# Recognition of a MafI family immunity protein by a nanobody

The target was a bacterial immunity protein of the MafI family, or possibly one domain of it. The binder was a 116-residue nanobody (VHH).

Target sequence: MTLATDIYAIISKIEKLHFEDPKVYDYWDDLAQVLSADEKATIQFLSRSEDKEIIDHICSVFDDVAYNLNSHEFILCIESLQTKFPDLLLAPMIEAAREAINLDEDES

Starting nanobody: EVKLVESGGGLVQPGGSLRLSCAASGSISRILSMGWYRQTPGKQRDLVADINLAGDTIYGDSVKGRFTISRDNTKNTVYLQMNSLKPEDTAVYYCYGFFSRGLDYWGQGTQVTVSS

Predicted complex (target, then binder):
Amino acid sequence: MTLATDIYAIISKIEKLHFEDPKVYDYWDDLAQVLSADEKATIQFLSRSEDKEIIDHICSVFDDVAYNLNSHEFILCIESLQTKFPDLLLAPMIEAAREAINLDEDES
Amino acid sequence: EVKLVESGGGLVQPGGSLRLSCAASGSISRILSMGWYRQTPGKQRDLVADINLAGDTIYGDSVKGRFTISRDNTKNTVYLQMNSLKPEDTAVYYCYGFFSRGLDYWGQGTQVTVSS
């Protein structure tokens, strides 16, 4: 199964939820986990995506993925998505992602 | 800033019809679900209708078969067609939208009055 296939499967479950269904948090956690498994694969997927609907779903977990990856390269990637999709509300999610990383020059 | 703007309320006779609209404006992400609650004075808000991104609908028991919810995702707009209106449908109708993690919004409400 490709990374894209896993992402789409989770998003399909999210799209079937109604207001106040707490399962949305479980599915967002699943999405964050899949996107945190392989930084290079995640950055490639995001940078190549032409589907703003997929990016719109993923932005909900930018902060979780940023926390897990702790990567400046991930931040640069999601910042570029705002330029690519100017009609999406990404700015608050990108800011939360910036605040979630703790770049340490002495990797522990 | 995101705003939900309701329109279409008003005074109507029993048996009549109204169509409510709710448009989301501002810079917004995809809306996961949209819908309507209504409230009469002294009571809690009751679910009227909800529609998710997949197009699946839920209706309150008292409006099933009479009301139809739909949405236009390209306009971030939800519609409520209200047919066979009854005096018991008199309420303030609130639009809502569930946008993303931690972001849900409510309209200011529109009055629907069903009276002869």
């Amino acid at each position: 199964m490709t990374l894209a296939t896993d992402i789409y499967a989770i998003i399909s479950k999210i799209e079937k939820l109604h207001f106040e269904d707490p399962k949305v948090y479980d599915y967002w956690d699943d999405l964050a986990q899949v996107l945190s498994a392989d930084e290079k694969a995640t950055i490639q997927f995001l940078s190549r995506s032409e589907d703003k609907e997929i990016i719109d779903h993923i932005c909900s977990v930018f902060d979780d993925v940023a926390y897990n990856l702790n990567s400046h390269e991930f931040i640069l990637c999601i910042e570029s998505l705002q330029t690519k999709f100017p009609d999406l509300l990404l700015a608050p999610m990108i800011e939360a992602a910036r605040e979630a990383i703790n770049l340490d020059e002495d990797e522990s | 800033e995101v705003k939900l703007v309701e329109s279409g309320g008003g005074l109507v006779q029993p048996g009549g019809s109204l169509r409510l609209s709710c448009a989301a404006s501002g810079s917004i992400s995809r809306i996961l679900s949209m819908g309507w609650y209504r409230q009469t004075p002294g009571k809690q808000r009751d679910l009227v209708a909800d529609i998710n991104l997949a197009g699946d609908t839920i209706y309150g028991d008292s409006v099933k078969g009479r009301f139809t919810i739909s949405r236009d995702n390209t306009k971030n707009t939800v519609y409520l067609q209200m047919n066979s209106l009854k005096p018991e449908d008199t309420a303030v109708y609130y639009c809502y939208g569930f946008f993303s993690r931690g972001l849900d919004y409510w309209g200011q409400g529109t009055q629907v009055t069903v009276s002869s």

The modelled site comprised a target loop, L17 to D21, and mostly helical surfaces around I14, W28, D56 and L88. Numbering runs sequentially along each chain and follows no antibody scheme. All structures and outcomes were computed, not measured in an assay.

Each candidate was made from, and compared with, the best design so far, called the parent. The starting nanobody could not be placed reliably on the target.

## 1. S29A

The CDR1 variant S29A was predicted to be about as good a binder as the parent. Neither had a dependable pose in which to judge the serine hydroxyl's role, and serine stayed.

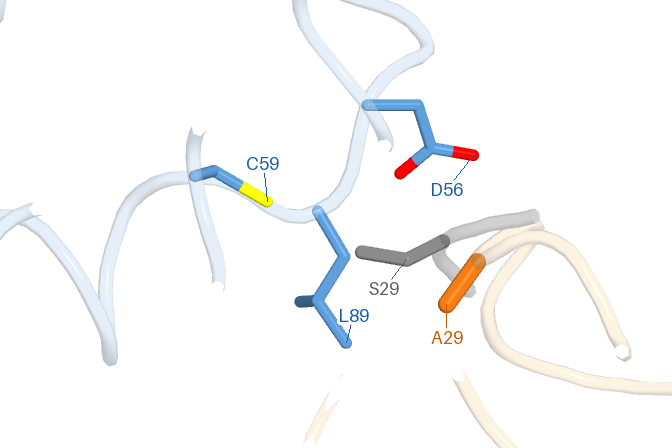
S29A with target D56, C59 and L89, showing the old side chain in gray, the new in orange and the target's residues in blue. Only one of the repeated predictions is pictured each time, with dashes for its possible hydrogen bonds; some don't hold up in repeat predictions, and the text doesn't count them.

## 2. L32D

With L32D, in CDR1, predicted binding was weaker than the parent's. Replacing a hydrophobic side chain with a carboxylate can be costly where water is excluded, but both poses were too uncertain to establish that cause.

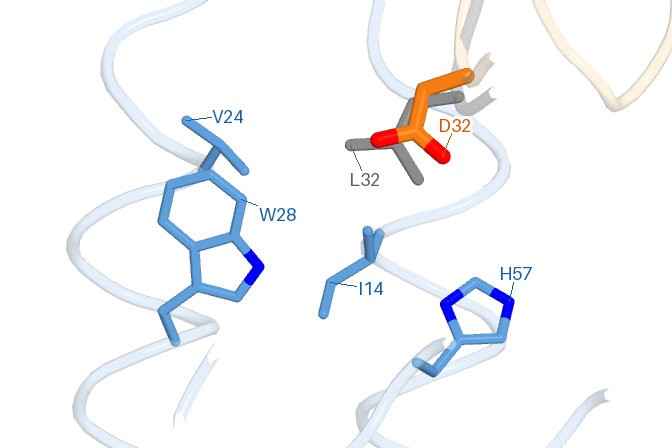
L32D with target I14, V24, W28 and H57.

## 3. N52H

For N52H, in CDR2, the prediction was weakened binding. An amide gave way to a larger imidazole ring, with no trustworthy contacts to explain the loss.

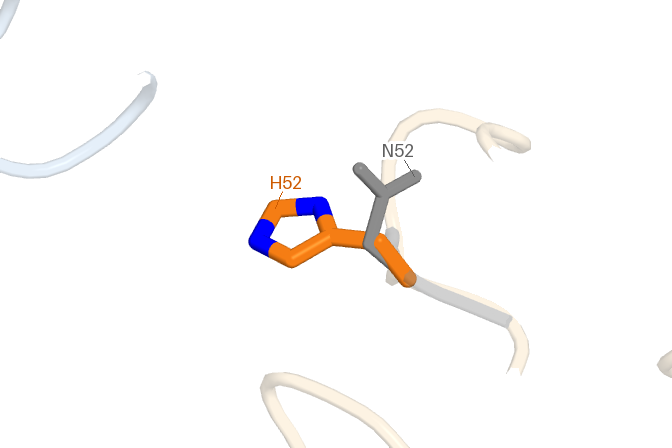
N52H, with the parent laid onto the new pose and no target residue near enough to draw.

## 4. N52Y+D56Q

Within the binder's CDR2, N52Y+D56Q decreased predicted affinity. The pair added aromatic bulk and removed a negative charge. Placement remained uncertain, and neither mutation could be blamed individually.

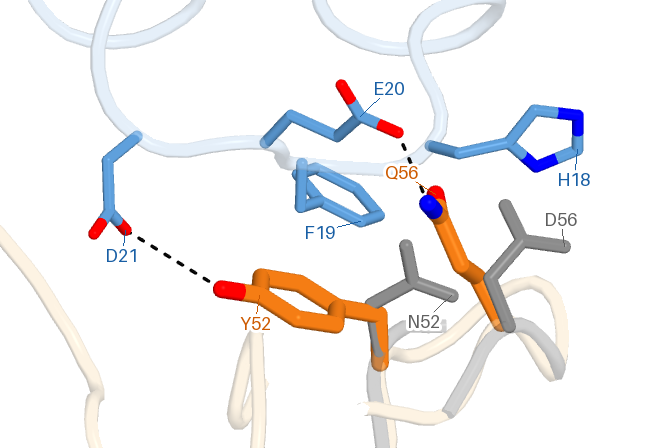
N52Y+D56Q with target H18, F19, E20 and D21, the parent laid onto the new pose.

## 5. L53R

The CDR2 candidate L53R outperformed the parent in predicted binding. Where leucine had given no reliable pose, a defined complex emerged. The arginine formed a salt bridge with target E53 and lay against target E15, with which it also shared a backbone-to-backbone hydrogen bond. A long, positive side chain plausibly suited this acidic patch. L53R was carried forward.

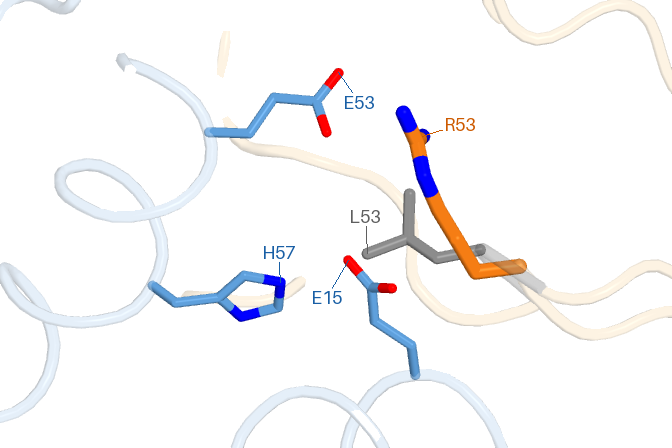
L53R with target E15, E53 and H57.

## 6. F98V

The CDR3 variant F98V was predicted to be a far worse binder than the parent. The phenylalanine had rested against target F19; with valine, the complex became uncertain again. The short, branched side chain probably could not replace that aromatic contact.

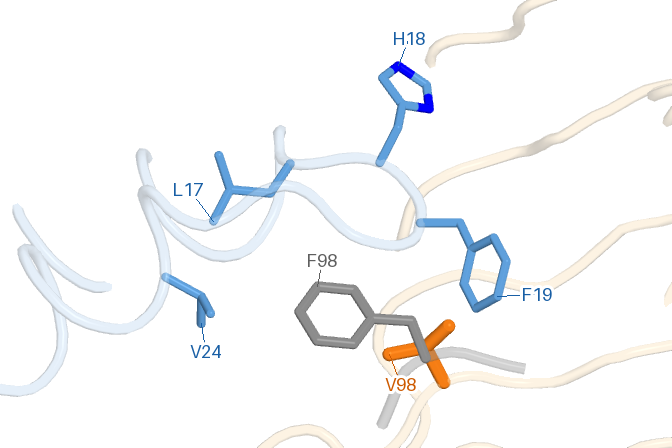
F98V with target L17, H18, F19 and V24.

## 7. D104T

With D104T, in CDR3, computed binding was on par with the parent's. Both side chains touched target F19, suggesting that this contact needed no charge. Binder R30 gained a salt bridge to target E15 but lost its packing against target D56. The parent was retained.

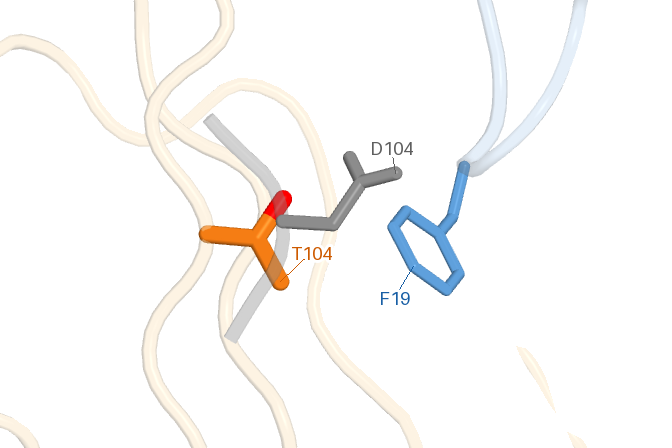
D104T with target F19.

## 8. D50E+G102M

For D50E+G102M, the prediction was greatly weakened binding. In CDR2, D50 had touched and hydrogen-bonded to target H18, while G102 in CDR3 had only grazed target W28. The candidate had no reliable pose. A longer acid may have misplaced the hydrogen bond, or methionine may have crowded the interface; the two effects were not separated.

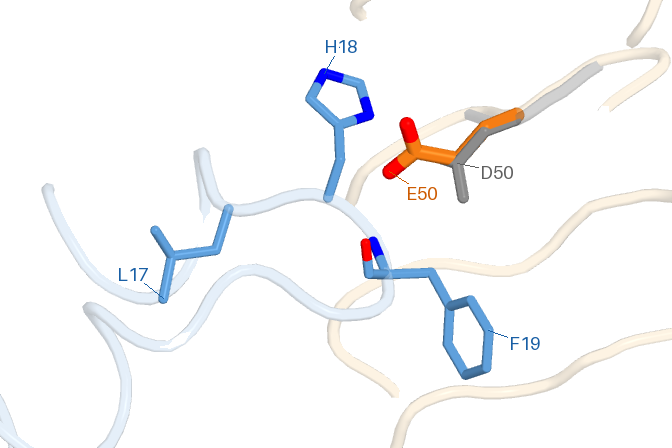
D50E with target L17, H18 and F19, the candidate laid onto the parent's pose.

## 9. S29A

Made again, now in the parent carrying L53R, S29A did not appreciably alter predicted affinity. Serine had brushed target D56, whereas alanine made no consistent contact. Binder R101 also lost a hydrogen bond to the backbone of target L89, apparently at little cost. Serine again stayed.

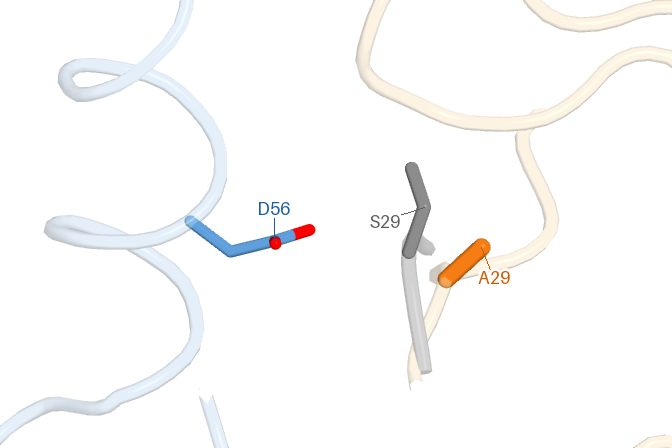
S29A with target D56.

## 10. R30I

The CDR1 candidate R30I far outperformed the parent in predicted binding. Arginine had lain against target D56 and hydrogen-bonded to it through the binder backbone. Isoleucine kept both interactions and extended the packing to target E53 and H57. Despite the nearby acids, a compact hydrophobic group seemed to fit this helix face better than a flexible cation. R30I was carried forward.

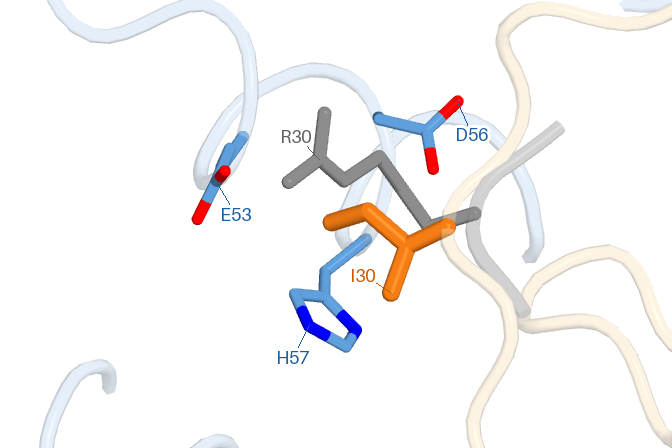
R30I with target E53, D56 and H57.

## 11. S100N

The CDR3 variant S100N was predicted to bind about as well as the parent. Serine had hydrogen-bonded to target D56; asparagine bonded to that residue's backbone, and the binder's backbone bond to target S60 persisted. Binder I28 and R101 lost contacts with target L88. Either small polar residue appeared acceptable, and serine remained.

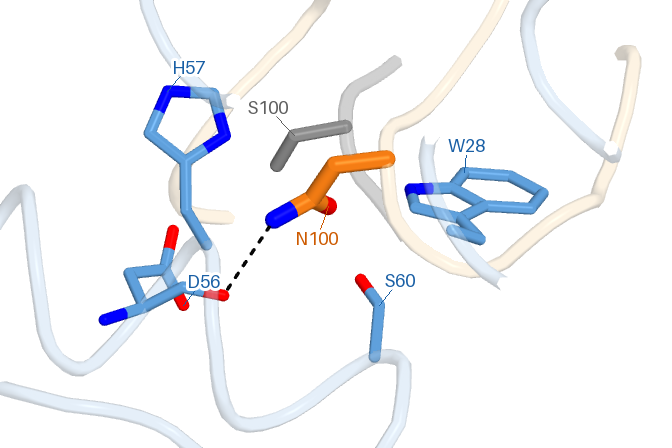
S100N with target W28, D56, H57 and S60.

## 12. L32Y+Y96R

With L32Y+Y96R, modelled binding was weaker than the parent's. Tyrosine at 32 kept leucine's contact with target I14 and added packing and a hydrogen bond to target H57. Arginine at 96, in CDR3, stayed against target F19 and added a salt bridge to target E20. However, binder S100 lost its backbone bond to target S60, and binder W106 lost contact with F19. These losses may have outweighed the gains, though neither mutation was tested alone.

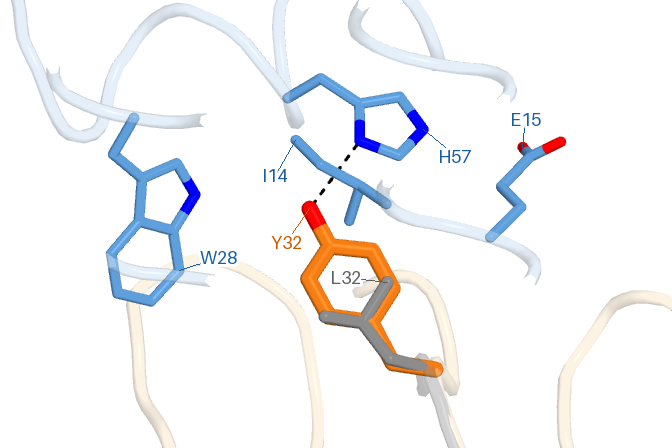
L32Y with target I14, E15, W28 and H57.

## 13. N52S+Y96F

For N52S+Y96F, the prediction was improved binding. Asparagine had touched target K16 and H18, hydrogen-bonding to H18 and the K16 backbone; serine kept only the K16 packing. Phenylalanine, like tyrosine, met target F19. Binder A54 gained contact with K16, while binder D104 came near the like-charged target E20.

A smaller residue at 52 may have let CDR2 settle, or a less polar ring at 96 may have suited F19. Neither could be credited alone, and both were carried forward.

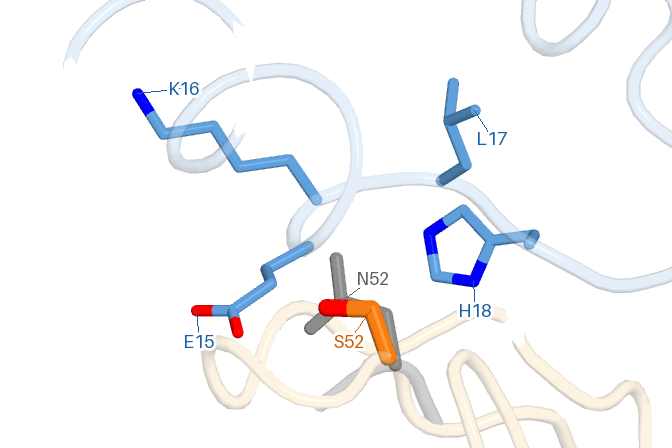
N52S with target E15, K16, L17 and H18.

## 14. D50I

Within the binder, D50I sharply decreased predicted affinity. Aspartate had rested on target H18 and hydrogen-bonded to both H18 and the backbone of target F19. Isoleucine, whose side chain cannot form such bonds, only skimmed the two. Binder F98 also lost contact with H18, and binder D104 and W106 with F19, suggesting that aspartate had helped seat the whole target loop.

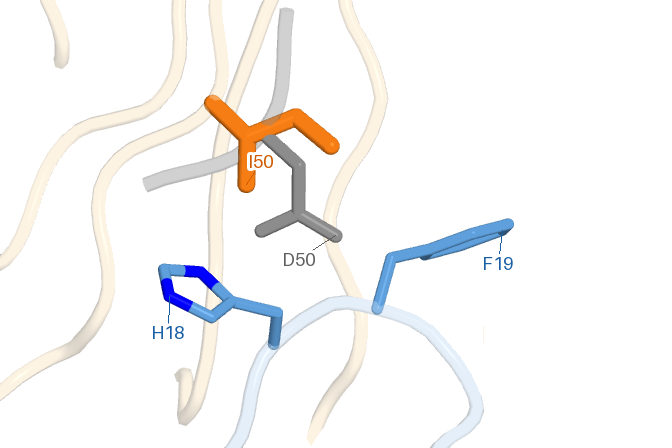
D50I with target H18 and F19.

## 15. D50Y

The D50Y candidate fell far short of the parent in predicted binding. Aspartate's bonds to the target loop gave way to an uncertain pose. Tyrosine can hydrogen-bond, but its bulky ring probably could not reproduce the geometry of a short carboxylate.

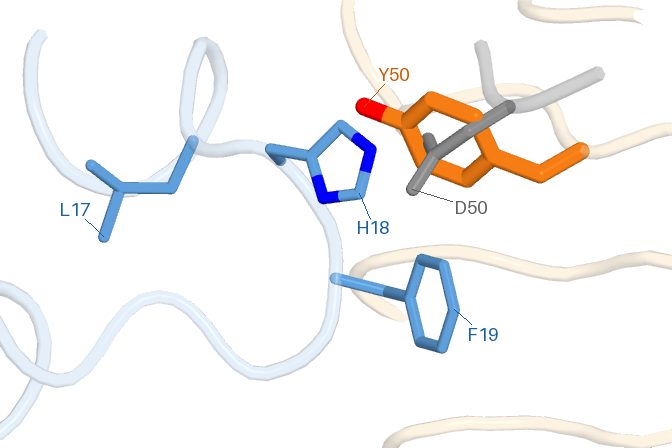
D50Y with target L17, H18 and F19.

## 16. I58K

The CDR2 variant I58K was predicted to be about as good a binder as the parent. Lysine preserved isoleucine's contact with target H18, perhaps through its aliphatic stem, while binder R101 lost its bond to the backbone of target L89. The mutation was not kept.

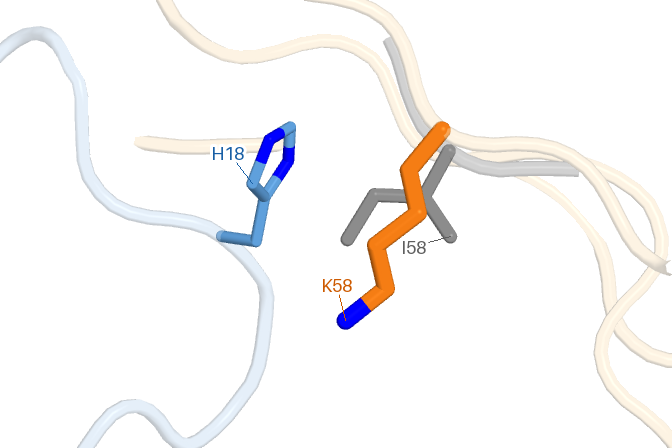
I58K with target H18.

## 17. I51T

With I51T, in CDR2, computed binding was on par with the parent's. Both residues made only glancing contact with target H18, consistent with a minor role. Binder F98 lost its H18 contact without evident penalty, and the parent stood.

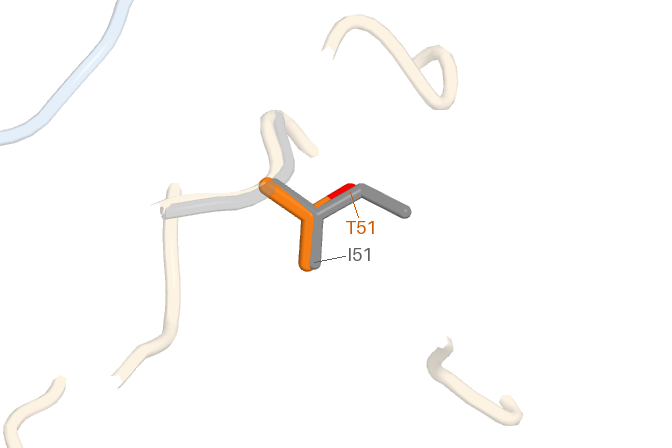
I51T, with no target residue near enough to draw.

## What this target wants from a binder

The best design carried R30I+N52S+L53R+Y96F. Its predicted binding was far better than that of the starting nanobody, and its interface was modelled with confidence.

Final nanobody: EVKLVESGGGLVQPGGSLRLSCAASGSISIILSMGWYRQTPGKQRDLVADISRAGDTIYGDSVKGRFTISRDNTKNTVYLQMNSLKPEDTAVYYCFGFFSRGLDYWGQGTQVTVSS

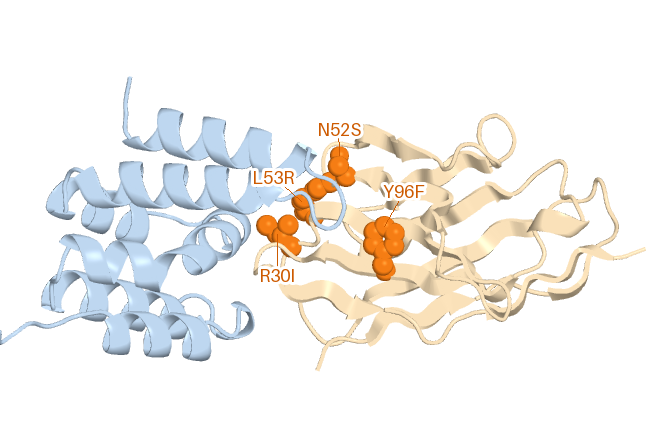
The final complex, with the target pale blue, the binder pale orange and the side chains that differ from the start as orange spheres.

The predictions favor a binder that holds target H18 and F19 with both hydrogen bonds and aromatic packing. Aspartate at binder position 50 bonded to both residues, assisted by S33, while binder Y37, F96, F98 and W106 gathered around F19.

On the acidic helices, they favor a side chain matched to each position: arginine at binder 53 to pair with target E15 and E53, but hydrophobic isoleucine at 30 to lie across target E53, D56 and H57. A small polar residue at 100 engaged target D56 and S60, and binder R101, never varied, formed a salt bridge with D56. Serine at 52 and phenylalanine at 96 were favored as a pair. Binder positions 29, 51, 58 and 104 tolerated the mutations tried.

The predictions argue against replacing binder D50, shrinking F98 or putting an acid at 32, and, less firmly, against bulky rings at 52. They also caution against adding polar bonds at the expense of established contacts, as L32Y+Y96R did.